# Fitting a minibinder to a diguanylate cyclase surface

The site on this diguanylate cyclase mixes leucine and tyrosine side chains with charged groups and exposed backbone. A binder has to cover the greasy parts while compensating any polar group that it takes away from water. Our starting point is an 89-residue minibinder that meets the site mainly through helices 4 and 5. None of these binders has been made or assayed, and both the structures and the binding effects are predictions.

Target sequence: MNNPVIPNRHAFDELFAREWAISQREEHDISVLMVDIDRFSQYNDVYGHATGDLCVGTVARLLAGSLRQPSDFIGRYDGATFVVLLPATPIEGAERVAIRMSRAIYDADLLHIQGIGGRVTVSIGVASKRGDDEVAKTLLDRADANLHYAKSQGRNQYWMG

Starting binder: DDEKKKAIAKQLAEKLKDGANEELAKKFIDLLKEIDKDALEKLLSMTEPEVVKYLAEIFEEYPDYFKDVTPEDILIFINLIAKEVKKLR

Co-folded model of the target and the binder:
Amino acid sequence: MNNPVIPNRHAFDELFAREWAISQREEHDISVLMVDIDRFSQYNDVYGHATGDLCVGTVARLLAGSLRQPSDFIGRYDGATFVVLLPATPIEGAERVAIRMSRAIYDADLLHIQGIGGRVTVSIGVASKRGDDEVAKTLLDRADANLHYAKSQGRNQYWMG
Amino acid sequence: DDEKKKAIAKQLAEKLKDGANEELAKKFIDLLKEIDKDALEKLLSMTEPEVVKYLAEIFEEYPDYFKDVTPEDILIFINLIAKEVKKLR
């Protein structure tokens, strides 16, 4: 079994544009999560980049394992940040995914001596399409803002506005 | 105290093989013996972060040896080793 390759930002951008267009035409819900590994620079400082690469891959697999529908998508946005696309999913469903992801990472109990609770955790920003959203970027920006808020409130949590 | 360290290293190896991923434990133990016959004993002298870093670098250096292992399993297994070393100290 080979080391899985998680899609990159370009793959996400293309899929997101398509799913956004579908959501506008079909008047379907669509949600996005932005996920960041907490204190990842400190993780690399302590454990080295080889360990950091393993950590990103492990977290990616755990996050992917928390998705339920075939149309759900996770990609590496940059560094230690992931983006999750949930087509046809309202805010309540997106919240359930965020809770499941946060729990999966916390319960994996991956060592992080400078991490929250001595372990690897993630912070998550959740956003769902609103009726007045005219472009896909607005949705993504809102998820990013919510991610930053979750981090400012102590990390190891999700925020959805 | 070489004999004590060897006994503890043997205990560590047995605990790892008895765990959830016996096949990975066997591959890891075999590789460590090939690299350095005293590797398991040396882990007992490392701090927890040092153990994690050392083992991660070994897995990175020998990617073909572990190509059939899911990356998630590797870090989880490394963390298991670090925790067991801490218990045995």
């Amino acid at each position: 079994m080979n080391n899985p390759v998680i899609p990159n930002r370009h793959a996400f951008d293309e899929l997101f544009a398509r799913e956004w267009a579908i959501s506008q035409r079909e008047e379907h819900d669509i949600s996005v999560l932005m996920v960041d590994i907490d204190r990842f620079s400190q993780y690399n400082d302590v454990y080295g980049h080889a360990t950091g690469d393993l950590c990103v891959g492990t977290v990616a697999r755990l996050l992917a394992g928390s998705l339920r529908q075939p149309s759900d998508f996770i990609g590496r946005y940059d560094g230690a940040t992931f983006v999750v696309l949930l087509p046809a999913t309202p805010i309540e469903g997106a919240e359930r995914v965020a809770i499941r992801m946060s729990r999966a990472i916390y319960d994996a109990d991956l060592l992080h001596i400078q991490g929250i609770g001595g372990r690897v955790t993630v912070s998550i920003g959740v956003a769902s399409k609103r009726g007045d959203d005219e472009v896909a970027k607005t949705l993504l920006d809102r998820a990013d803002a919510n991610l930053h808020y979750a981090k400012s409130q102590g990390r190891n949590q999700y925020w959805m506005g | 105290d070489d004999e004590k360290k060897k006994a503890i290293a043997k205990q560590l190896a047995e605990k790892l093989k008895d765990g959830a991923n016996e096949e990975l434990a066997k591959k890891f133990i075999d590789l460590l013996k090939e690299i350095d016959k005293d590797a398991l004993e040396k882990l007992l002298s490392m701090t927890e972060p040092e153990v994690v870093k050392y083992l991660a670098e070994i897995f990175e250096e020998y990617p073909d040896y572990f190509k059939d292992v899911t990356p998630e399993d590797i870090l989880i297994f490394i963390n298991l080793i670090a925790k067991e070393v801490k218990k045995l100290r």

Each design is built from the best one so far, the reference, and compared with it. Target residues are always labelled as such, and all others belong to the binder.

## Where the helices meet

The first design, A56G with T70S, is classed as affinity-neutral in the prediction. On helix 4, A56 rests against target A50 and T51. Glycine only grazes them, while V52 gains a backbone hydrogen bond to target T51. Loop position 70 hardly reaches target R61 with either side chain. The alanine methyl seems dispensable, but the starting binder remains the reference.

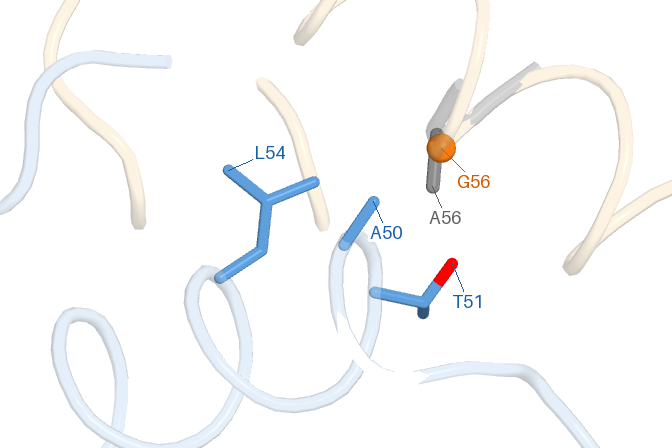
A56G beside target A50, T51 and L54, with the old side chain gray, the new one orange and target residues blue. Each close-up shows one of several predicted models, with close polar atoms joined by dashes; the text counts only contacts that most of the models share.

With the reference as baseline, K67E with L75N lowers predicted affinity. On helix 5, L75 nestles against target L54, C55 and L110. Asparagine keeps only the first of these and hydrogen-bonds to target T58, probably a poor trade for hydrophobic packing. Loop residue 67 also loses its faint contact with the target's N-terminus, so the blame may be shared.

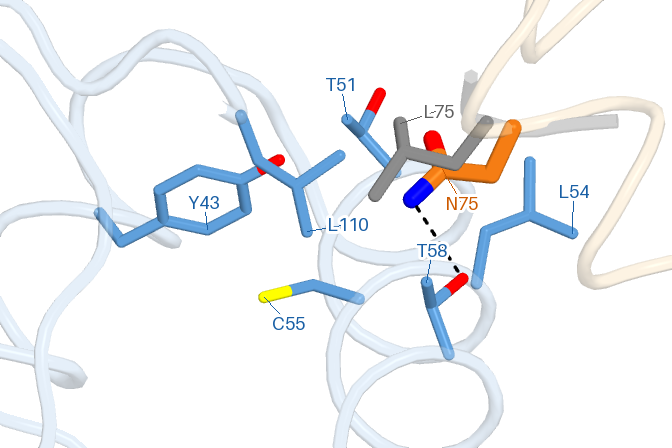
L75N among target L54, C55, T58 and L110.

The short version for A56K with D68Q: binding is expected to be much worse. The lysine lies against target A50 and L54, giving up target T51, and I74 loses its packing on target L54. I suspect that a long, charged side chain fits badly where the helices approach closely. The loop edit removes only a glancing contact with target M1, though its effect is not isolated.

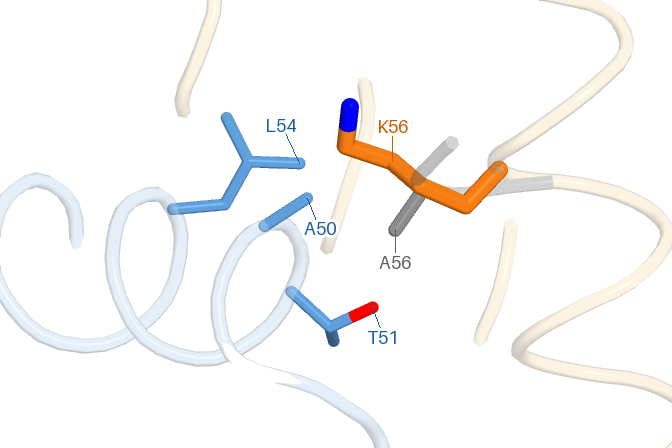
A56K beside target A50, T51 and L54.

## The target loop and its neighbors

For N79G with A82Y, both on helix 5, the modelled strength of binding shrinks sharply. N79 lies against target L111 and hydrogen-bonds to its backbone, whereas glycine barely reaches it. Tyrosine at 82 engages that leucine no better than alanine does, and K83 loses its packing there too. The likely cost is a loosened hold on the target loop.

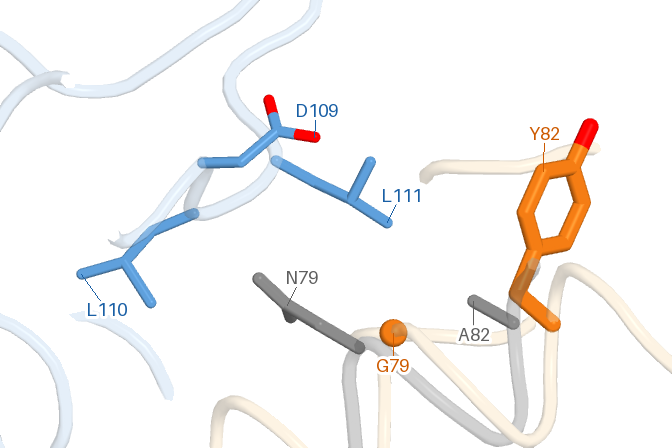
N79G and A82Y beside target D109, L110 and L111.

Between the reference and the A56S, N79H design, the better predicted binder is the reference. Serine keeps the alanine's contacts and adds a hydrogen bond to target T51. Histidine preserves the bond to the backbone of target L111 and also reaches target L110. However, K83 loses both its salt bridge to target D109 and its packing on target L111, which may outweigh those gains.

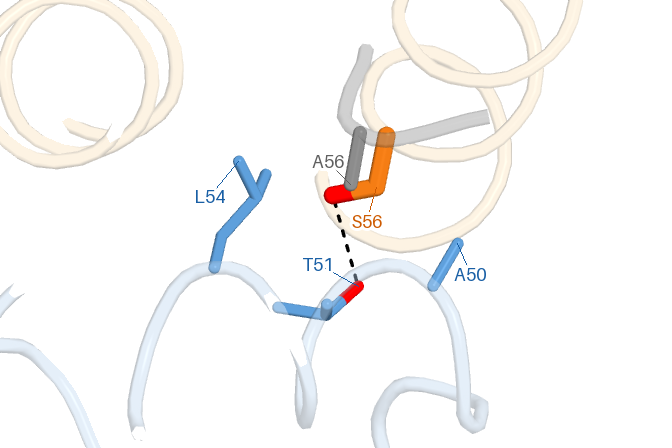
A56S beside target A50, T51 and L54.

The prediction classes E48F with D68W as affinity-reducing. On helix 4, phenylalanine leans on target L111 as glutamate does, while the loop tryptophan merely brushes target N2. Meanwhile, N79 loses its hydrogen bond to the target loop and K83 its salt bridge. The extra aromatic surface apparently buys too little to cover those losses.

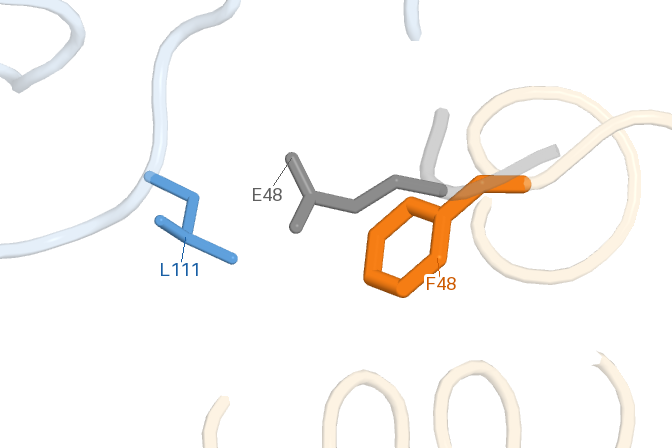
E48F beside target L111.

Relative to the reference, K53Y with N79S greatly lowers computed affinity. On helix 4, tyrosine keeps the lysine's contact with target Y47 and adds target G48. Serine at 79 loses the hydrogen bond to target L111 and most of the packing. As with glycine, it looks too short to reach the loop, although this pair cannot separate the two edits.

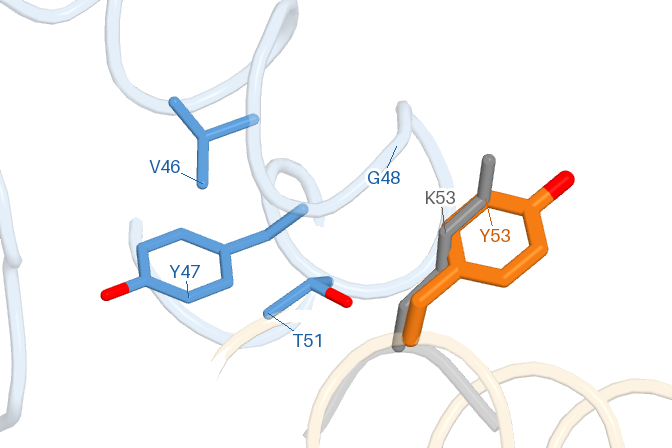
K53Y beside target V46, Y47, G48 and T51.

## The patch around target L54

For I74Y with L75N, the forecast is brief: much worse binding. On helix 5, I74 sits against target L54, which the tyrosine only skims. Asparagine again exchanges target C55 and L110 for a hydrogen bond to target T58. A new salt bridge from D73 to target R61 does not appear to make up for the poorer nonpolar fit.

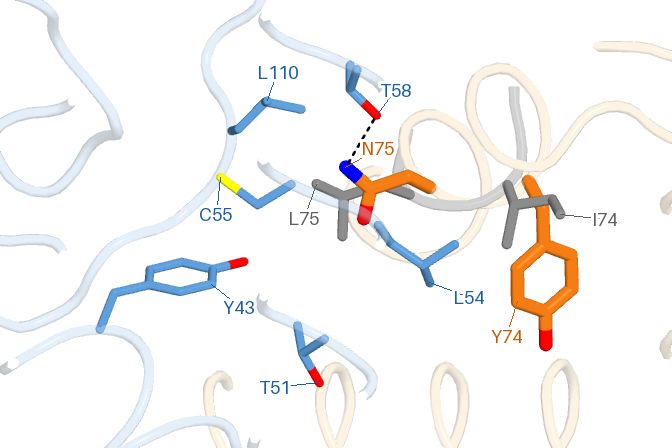
L75N and I74Y near target L54, C55, T58 and L110.

With I74V and L75V, predicted binding strength falls steeply. Both valines still touch target L54, and V75 keeps target L110, but it contacts target T58 in place of C55. Each edit removes just one carbon, so hydrophobicity alone seems insufficient here. Reach and branching probably matter as well.

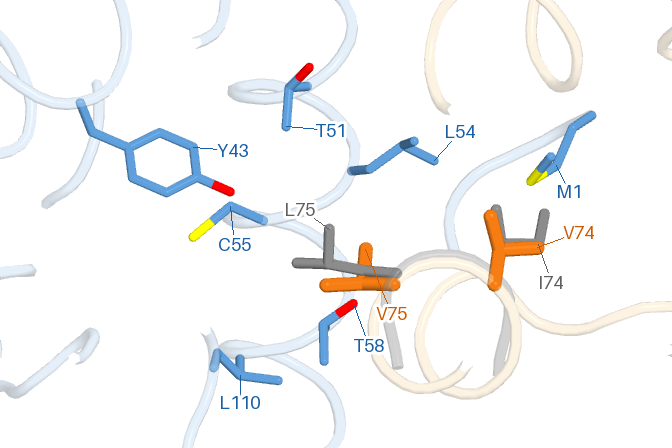
L75V and I74V near target L54, C55, T58 and L110.

Set the reference against I74L with I78Y, and the reference is by far the better modelled binder. Leucine retains the contact with target L54, and tyrosine, a turn further along helix 5, packs against it where I78 scarcely does. The contacts do not explain this loss.

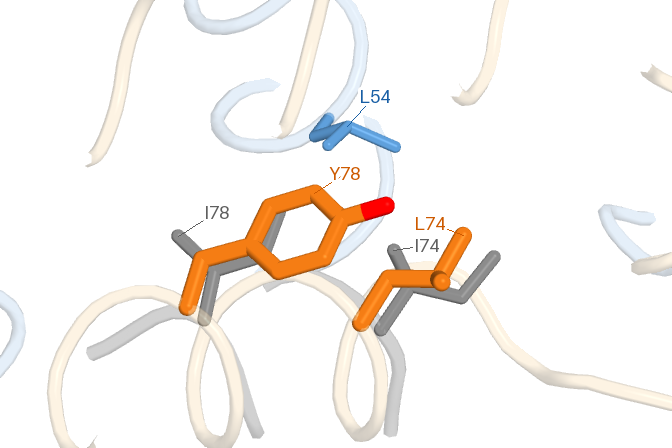
I74L and I78Y beside target L54.

## The rim and the target's N-terminus

P49S with P71S falls in the affinity-neutral class, as predicted. On helix 4, P49 touches target V46, Y47 and I113, while serine keeps only the tyrosine and hydrogen-bonds to it. On helix 5, S71 gives up the proline's contacts with target N3 and P4. New packing elsewhere, including F59 on target L54 and I76 on target T58, may compensate. Neither edit is kept.

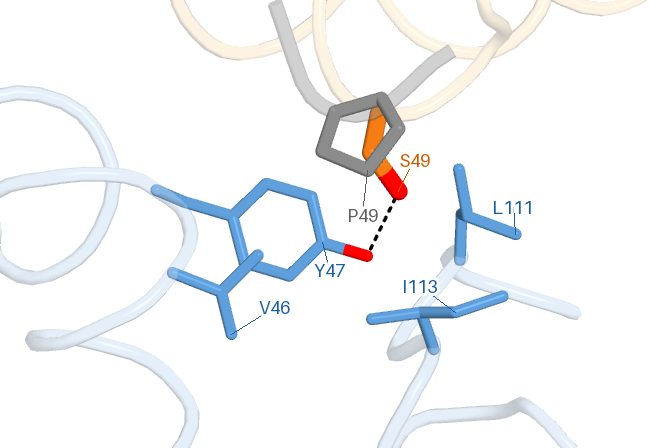
P49S near target V46, Y47, L111 and I113.

Taking the reference as baseline, E48R with K53Q cuts predicted affinity substantially. Arginine still lies against target L111, and glutamine against target Y47. A56 loses its contact with target A50, but other contacts appear, and nothing clearly accounts for so large a drop. The charge reversal at 48 is a possible cause.

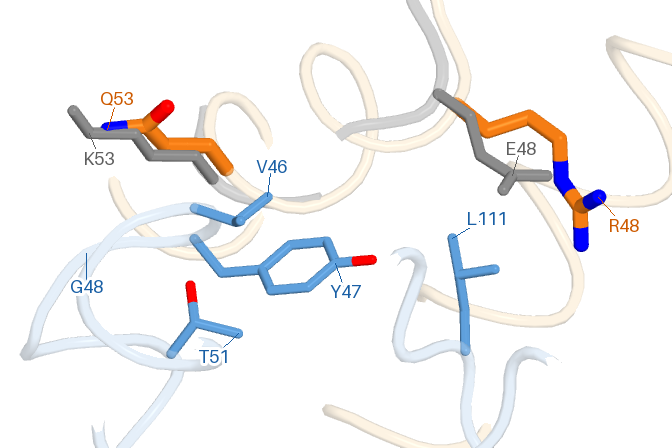
K53Q and E48R near target Y47 and L111.

In short, D68E with A82E is expected to bind far worse. E68 loses a marginal contact with target M1, while E82 packs against target L111 more than alanine does. A carboxylate beside that leucine could be costly to desolvate, but the contacts give no firm explanation.

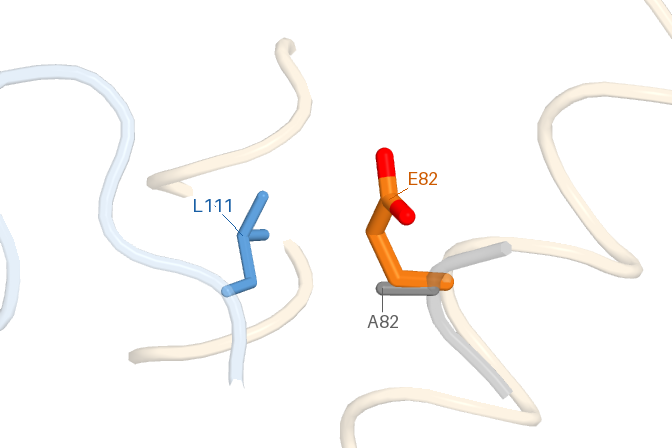
A82E beside target L111.

For Y62F with P71D, the predicted strength of binding grows. Loop residue 62 has no stable target contact before or after. D71 gives up the proline's packing on target N3 and P4 and only brushes target M1, while I76 gains contact with target T58. These changes do not explain the improvement, and neither edit can be credited alone. Both are carried into the new reference.

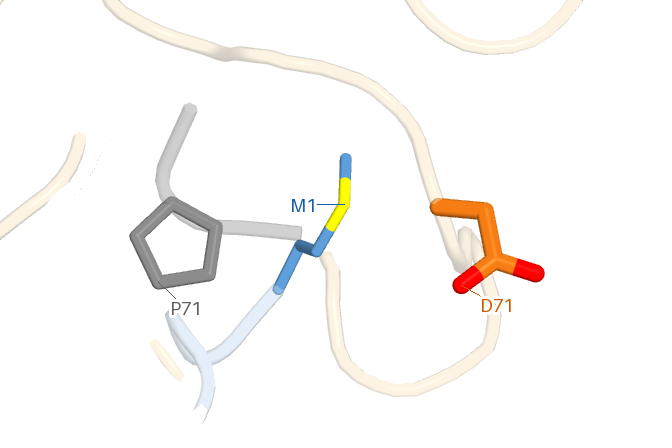
P71D near target M1, with the old binder laid onto the new pose.

## Along the binding face

Of the new reference and the E72R, L75K design, the reference is predicted to bind far better. In the reference, E72 on helix 5 just grazes target M1, and L75 sits against target L54, C55 and L110. The variant cannot be placed reliably, so it has no contacts to interpret. Putting a charge into that hydrophobic patch is a plausible cause, and arginine near target R61 could add repulsion.

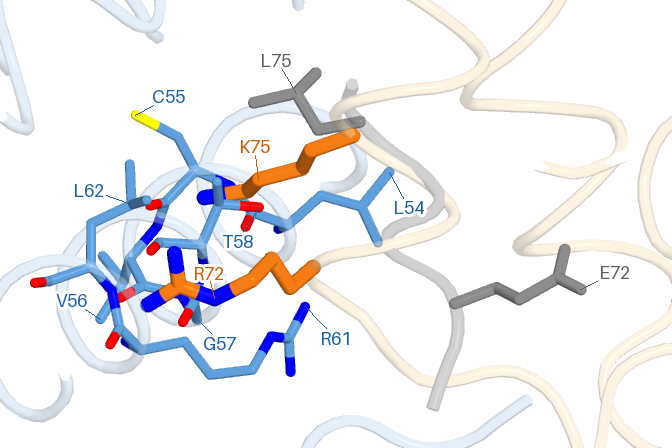
L75K and E72R near target L54, C55, T58 and R61, with the variant laid onto the earlier design's pose.

K53Y with K83R is predicted to be affinity-enhancing. Tyrosine again extends the contact from target Y47 to G48. On helix 5, arginine keeps the lysine's roles: a salt bridge to target D109, a hydrogen bond to its backbone, and packing on target L111. D71 also gains a backbone hydrogen bond to target N3 and contacts with target L54 and G57, while I76 leaves target T58. Both edits are kept, and their contributions cannot be separated. The result does suggest that N79S drove the earlier loss with K53Y, though the background differs.

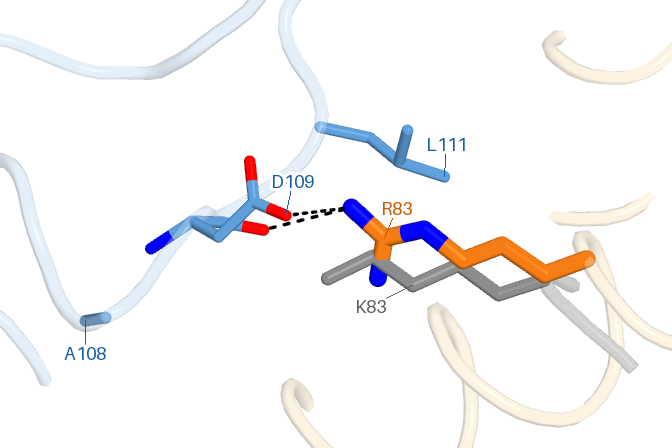
K83R beside target A108, D109 and L111.

## The whole interface

The best design overall carries K53Y, Y62F, P71D and K83R. It is predicted to bind better than the starting binder, and its interface is modelled with confidence.

Final binder: DDEKKKAIAKQLAEKLKDGANEELAKKFIDLLKEIDKDALEKLLSMTEPEVVYYLAEIFEEFPDYFKDVTDEDILIFINLIAREVKKLR

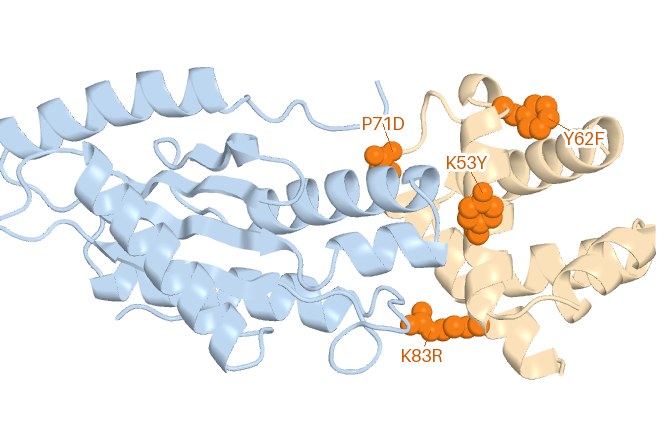
The final complex, with the target pale blue, the binder pale orange and side chains that differ from the start as orange spheres.

The predictions favor an aliphatic center, with I74 on target L54 and L75 spanning target L54, C55 and L110. At the target loop they favor N79, which reaches the backbone of target L111, and a positive side chain at 83 to pair with target D109. On helix 4 they favor a small residue at 56, alanine or glycine, facing target A50 and T51, while P49, V52 and Y53 cover target Y47. Position 71 can do without proline, and in the best model its aspartate engages both the target's N-terminus and the helix bearing target L54.

Because every edit comes with a partner, these preferences are inferences. With that caveat, the predictions argue against polar, charged or shorter side chains at 75, against glycine or serine at 79, and against lysine at 56. Designs that enlarge 48, 68, 78 or 82 also fare worse. An added contact is most promising when the hydrophobic center and the polar hold on the target loop both stay intact.